Client: The target is a bacterial MoaD family protein: MDMKVKFFAYIRDYTNSREIEFGYCKTVRELLQRLCKKYGQKFKDRVFKGEELSGEVLILVNGRDIVHLNHLNTTLNEDDEICIFPVIAGG

The starting minibinder is: PRELIERLRNMSEEEFDRLVDLLIYNPSPGLLAEFIEVLMSIRRGNPPLDEEAARRLLEVVEELL

In silico complex, binder last:
């Protein structure tokens, strides 16, 4: 089974997709790294700053923010739904 | 709130994605991530983690719809 990845707001400008089915990834880190490889540097610049999350995206796994799970080490299951949103920081 | 919750659960994926886009582009300061997580919980049929945030979210959503 494939994981479902959904993209929201201006994230779609980088992916040209509302949602995709994506092969299994063990962790959120692996998923995001493979998405960066697929979509290129502009997507990567939104998602990562070095080896860590940039703080410019919100990532939910089955409706839960990964900050309430295990961040980039959050483990994934084959039929999970991952949603990626931009974060509009106040400063 | 019961009628709005039911509407959120029955909303098409396209309508729901548009609602989320509206929230992202017109956020209340300091509440955006919390709003999105609560909205997703409501749509998936899960109880919200924060009832006050859920109440505030439903007020904002009602204005957008």
């Amino acid at each position: 089974m494939d994981m479902k990845v959904k993209f929201f707001a201006y994230i779609r400008d980088y992916t040209n997709s509302r949602e995709i089915e994506f092969g299994y990834c063990k962790t959120v880190r692996e998923l995001l790294q493979r998405l960066c490889k697929k979509y290129g540097q502009k997507f990567k610049d939104r998602v990562f700053k070095g080896e860590e999350l940039s703080g410019e995206v919100l990532i939910l796994v089955n409706g839960r923010d990964i900050v309430h799970l295990n961040h980039l080490n959050t483990t994934l299951n084959e039929d999970d739904e991952i949603c990626i949103f931009p974060v509009i920081a106040g400063g | 709130p019961r009628e709005l919750i039911e509407r959120l659960r029955n909303m098409s994926e396209e309508e729901f994605d548009r609602l989320v886009d509206l929230l992202i582009y017109n956020p209340s300061p300091g509440l955006l991530a919390e709003f999105i997580e609560v909205l997703m919980s409501i749509r998936r049929g899960n109880p919200p983690l924060d009832e006050e945030a859920a109440r505030r979210l439903l007020e904002v959503v009602e204005e957008l719809l």

Consultant: Every structure discussed here is a model of the complex, and every outcome is a prediction rather than a measurement.

Client: The first round changes the binder's R to M at position 44. What happens?

Consultant: The modelled interface holds level, so the starting design remains the current lead. R44, on helix 3, hydrogen-bonds to the backbone of target N62 and forms a salt bridge with target E81. Methionine only rests against N62, which suggests those polar links are dispensable.

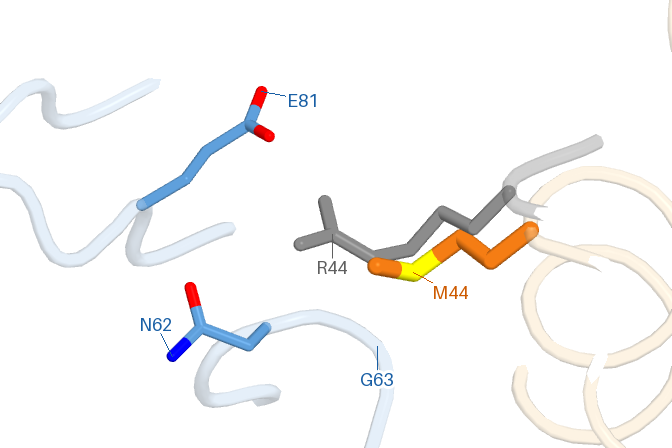
R to M at position 44, with the old side chain gray, the new one orange, and target N62, G63 and E81 blue. Only one of the repeated predictions is pictured each time, with dashes for its possible hydrogen bonds; the text goes by what most predictions agree on, which may be fewer bonds.

Client: What about R to Q at position 44?

Consultant: There is no real change in the modelled interface, and the mutation is dropped. Glutamine loses both polar links and merely grazes target N62, so even close packing here seems optional.

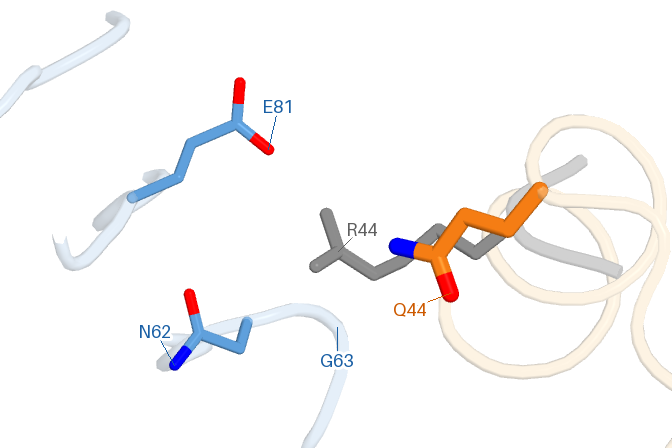
R to Q at position 44, beside target N62, G63 and E81.

Client: And E to D at position 13?

Consultant: The modelled interface fares about the same, so E13 stays. On helix 2, it pairs with target K4 but also lies near the negative target E19. The shorter aspartate only brushes target K6 and R18. Losing an attraction and a repulsion together may cancel out.

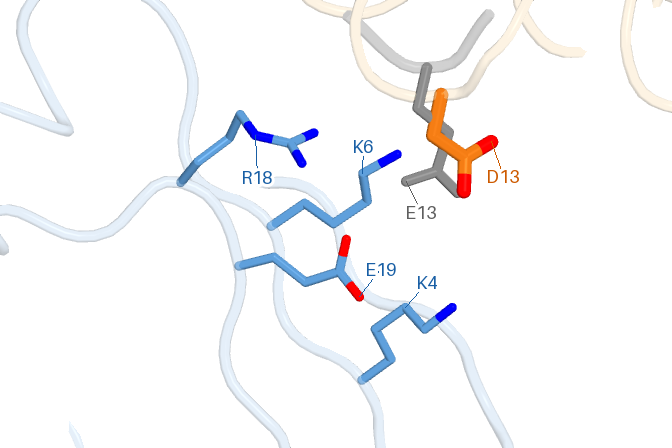
E to D at position 13, with target K4, K6, R18 and E19.

Client: How does R to S at position 44 do?

Consultant: It leaves the modelled interface essentially unchanged, and the current lead stands. Little serine makes no lasting contact with the target, further suggesting that arginine's contacts add little.

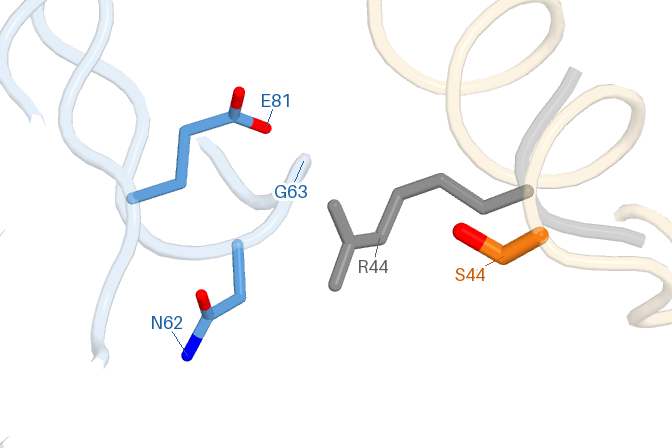
R to S at position 44, with target N62, G63 and E81.

Client: What comes of I to R at position 24?

Consultant: The modelled interface deteriorates, so I24 stays. From helix 2, it nestles among target A9, F85, P86 and I88. With arginine the binder cannot be placed reliably, plausibly because this nonpolar patch cannot accommodate a long, charged side chain.

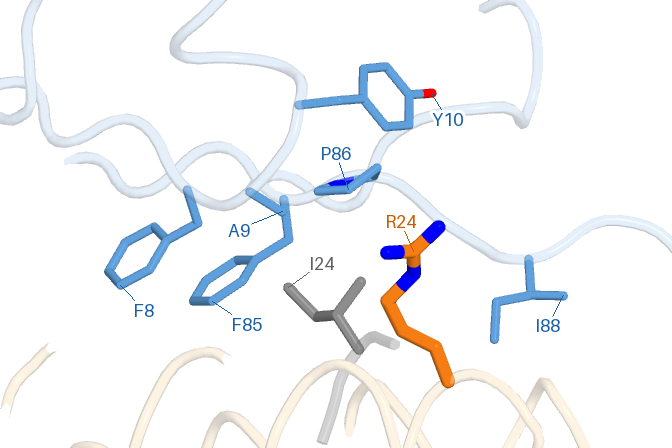
I to R at position 24, with target A9, F85, P86 and I88.

Client: And M to R at position 40?

Consultant: This mutation also makes the modelled interface deteriorate and is discarded. M40, on helix 3, lies against target L60, G63, C83 and F85. The arginine variant has no dependable pose to inspect, but burying a charge there is probably costly.

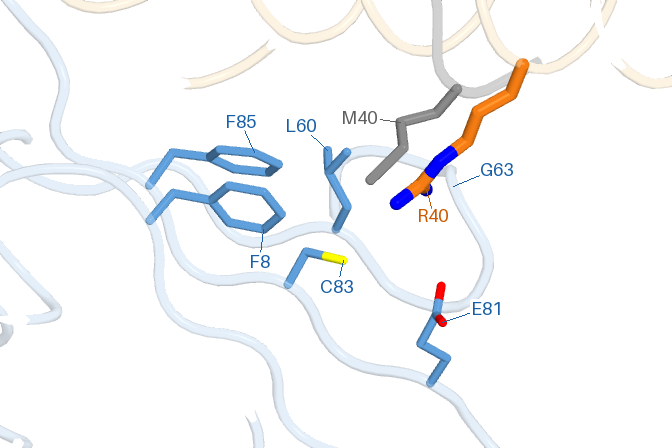
M to R at position 40, with target L60, G63, C83 and F85.

Client: What does L to Q at position 32 do?

Consultant: The modelled interface improves, making this the current lead. The leucine, on helix 3, only skims target P86 and I88, and glutamine has no consistent partner in this model. Binder D17 also loses its salt bridge to target R18, so the contacts do not explain the gain.

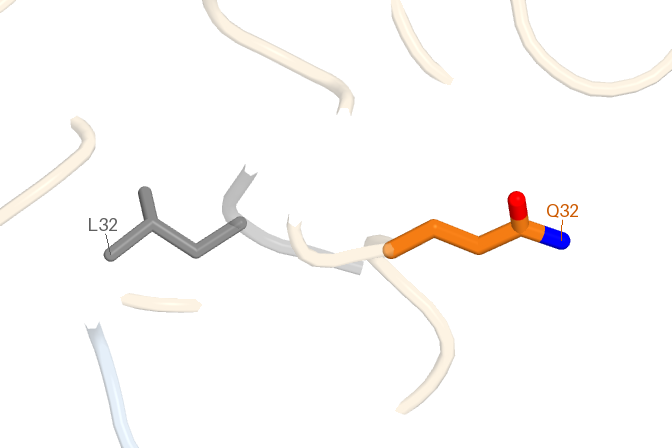
L to Q at position 32, with the old binder laid onto the new pose.

Client: This round combines Y to M at position 25 with M to F at position 40. What is the result?

Consultant: Together they improve the modelled interface, and both enter the current lead. On helix 2, Y25 leans on target A9, which methionine hardly reaches. F40 keeps the contacts with target L60, G63 and C83 and adds F85, which M40 no longer reaches in the preceding lead. An aromatic ring may fill that patch better, but this round cannot separate the two mutations.

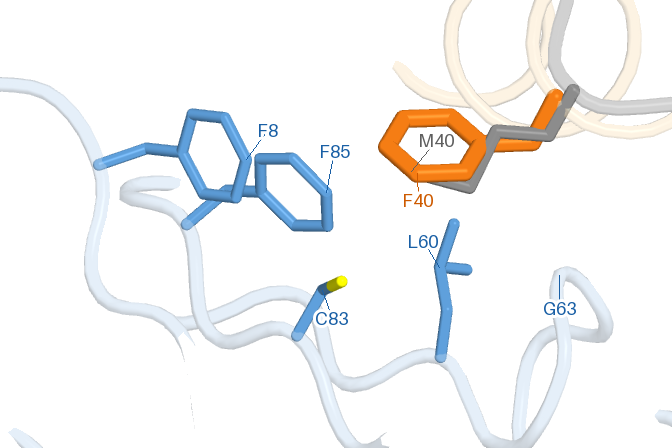
M to F at position 40, among target F8, L60, G63, C83 and F85.

Client: How about R to Y at position 44?

Consultant: The modelled interface deteriorates, and R44 remains. Tyrosine gives up the backbone hydrogen bond to target N62, lies against N62 and G63, and hydrogen-bonds to target E81. Earlier replacements lose that backbone bond harmlessly, so the rigid ring may be the difficulty.

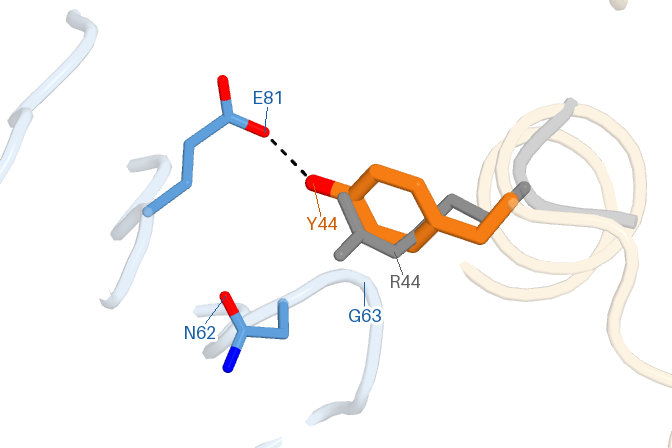
R to Y at position 44, beside target N62, G63 and E81.

Client: And L to E at position 31?

Consultant: Here the modelled interface improves, and E31 joins the current lead. This loop leucine has only glancing contact with target I88 and G90, while glutamate has none that persists. Binder A33 gains contact with target L58. A charged residue may suit a solvent-facing spot, though that is only an inference.

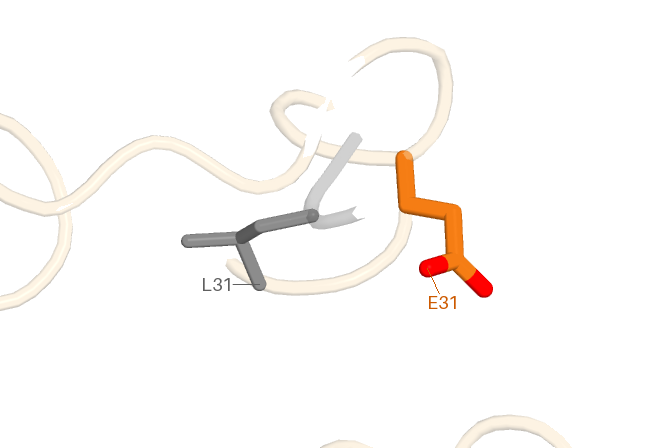
L to E at position 31, with the old binder superimposed on the new pose.

Client: What happens with M to Y at position 25?

Consultant: Restoring tyrosine improves the modelled interface, and it is carried forward. M25 has no stable partner, whereas Y25 meets target A9 and I88 and hydrogen-bonds to the backbone of target Y10. This suggests that F40 drives the earlier paired gain.

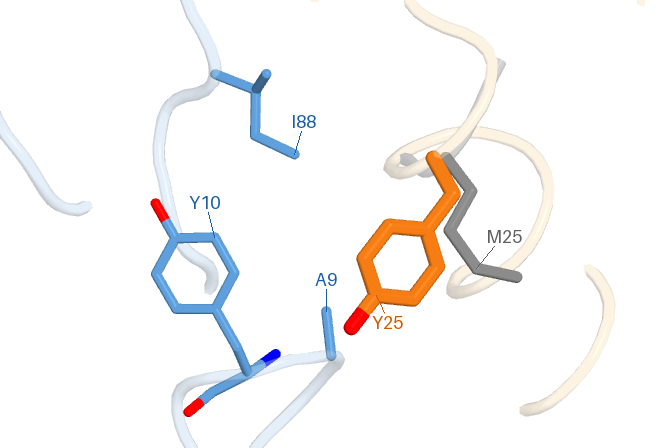
M to Y at position 25, with target A9, Y10 and I88.

Client: What about A to P at position 33?

Consultant: With proline the modelled interface deteriorates, so A33 stays. Proline keeps alanine's contact with target L58 and adds target V87. However, it lacks the backbone amide hydrogen that helices rely on, and may distort helix 3.

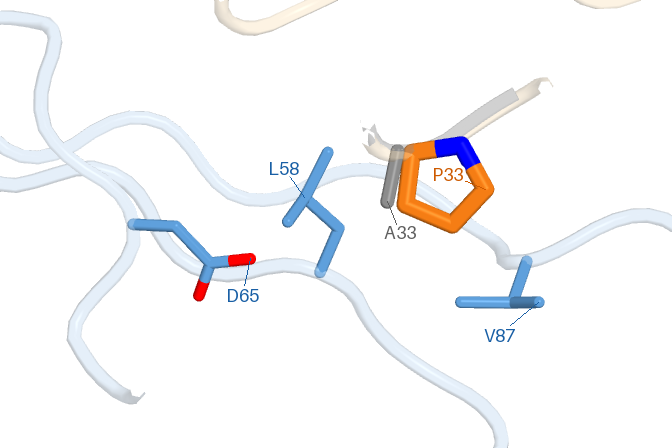
A to P at position 33, near target L58, D65 and V87.

Client: And V to A at position 61?

Consultant: The modelled interface deteriorates sharply, and V61 is retained. Neither residue, on helix 4, steadily touches the target, so the contacts offer no explanation. Valine may support the binder's own fold.

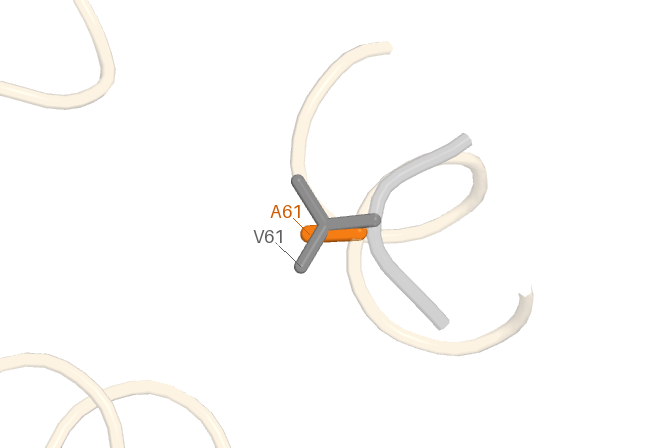
V to A at position 61, with no target residue near enough to draw.

Client: How do D to L at position 17 and F to Y at position 40 fare together?

Consultant: The pair brings a large deterioration in the modelled interface, and neither is kept. On helix 2, leucine preserves contact with target F8 but loses the salt bridge to target K6. Y40 still meets target L60, C83 and F85, trading F8 for G63, while binder R18 comes near the like-charged target R18. Poorer charge pairing or a hydroxyl in a nonpolar patch could be responsible, but neither mutation is tested alone.

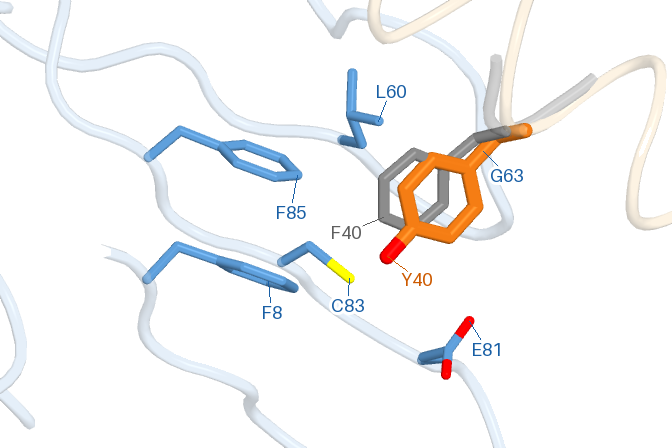
F to Y at position 40, among target F8, L60, G63, C83 and F85.

Client: What follows from V to A at position 20?

Consultant: The modelled interface deteriorates, leaving the current lead in place. V20, on helix 2, spans target F8 and F85. Alanine reaches only F8, and binder I24 loses touch with target A9, so the smaller residue probably loosens the packing.

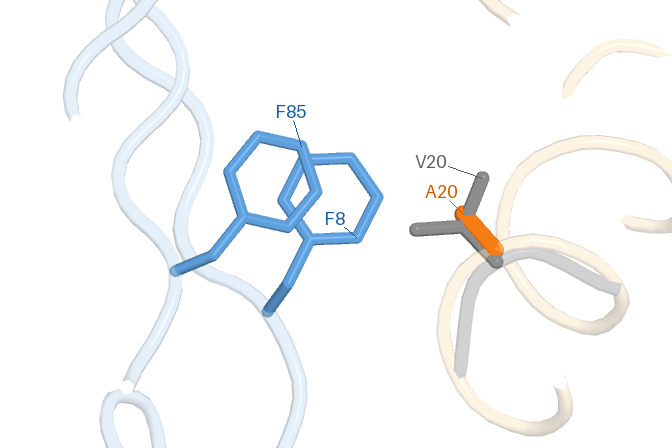
V to A at position 20, with target F8 and F85.

Client: And D to L at position 21?

Consultant: The modelled interface deteriorates severely, so D21 stays. This helix 2 aspartate hydrogen-bonds to the backbone of target A9 and pairs with target R12. Leucine can do neither and simply rests on A9. Binder D17 switches to R12, and both it and binder E13 lose their bridges to target K6, suggesting a wider disruption of charge pairing.

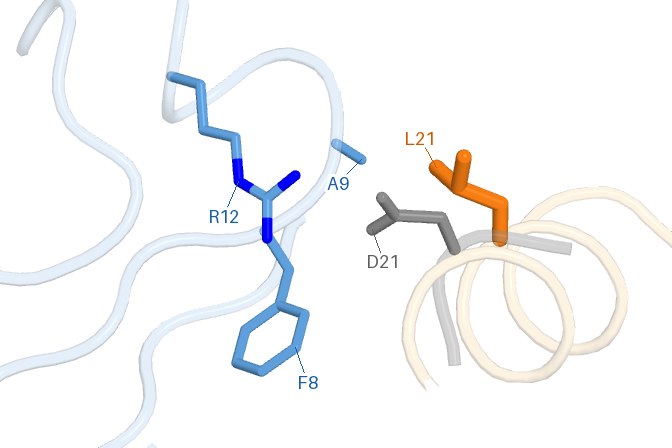
D to L at position 21, with target F8, A9 and R12.

Client: Which design comes out best overall?

Consultant: The current lead, whose modelled interface is confidently predicted and greatly improved over the start. It carries L to E at position 31, L to Q at position 32 and M to F at position 40. In its model, Q32 touches target V87 and hydrogen-bonds to the backbones of target P86 and I88, contacts absent when that mutation first appears.

Its sequence is: PRELIERLRNMSEEEFDRLVDLLIYNPSPGEQAEFIEVLFSIRRGNPPLDEEAARRLLEVVEELL

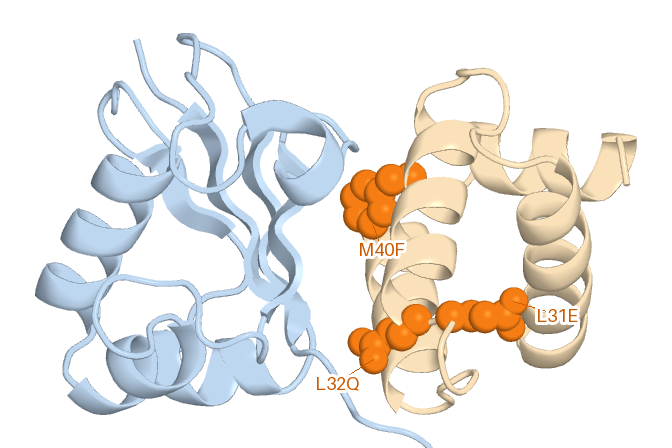
The final complex, with the target pale blue, the binder pale orange and the side chains that differ from the start as orange spheres.

Client: So what does this target want from a binder?

Consultant: The predictions favor nonpolar side chains around target F85: binder V20, I24, I36 and an aromatic F40. Beside them, they favor aspartate at binder position 21 for target A9 and R12, tyrosine at 25 for the backbone of target Y10, and possibly an acid at 17 for target K6. Binder E37 engages target R64 and H68 but, like I36, is never varied. Polar residues are preferred over leucine at binder positions 31 and 32, while 44 tolerates methionine, glutamine or serine.

In the binder, the predictions disfavor arginine at 24 or 40, leucine at 21, tyrosine at 44 and proline at 33. They also argue against shrinking valine to alanine at 20, or at 61, even though that position makes no steady contact with the target.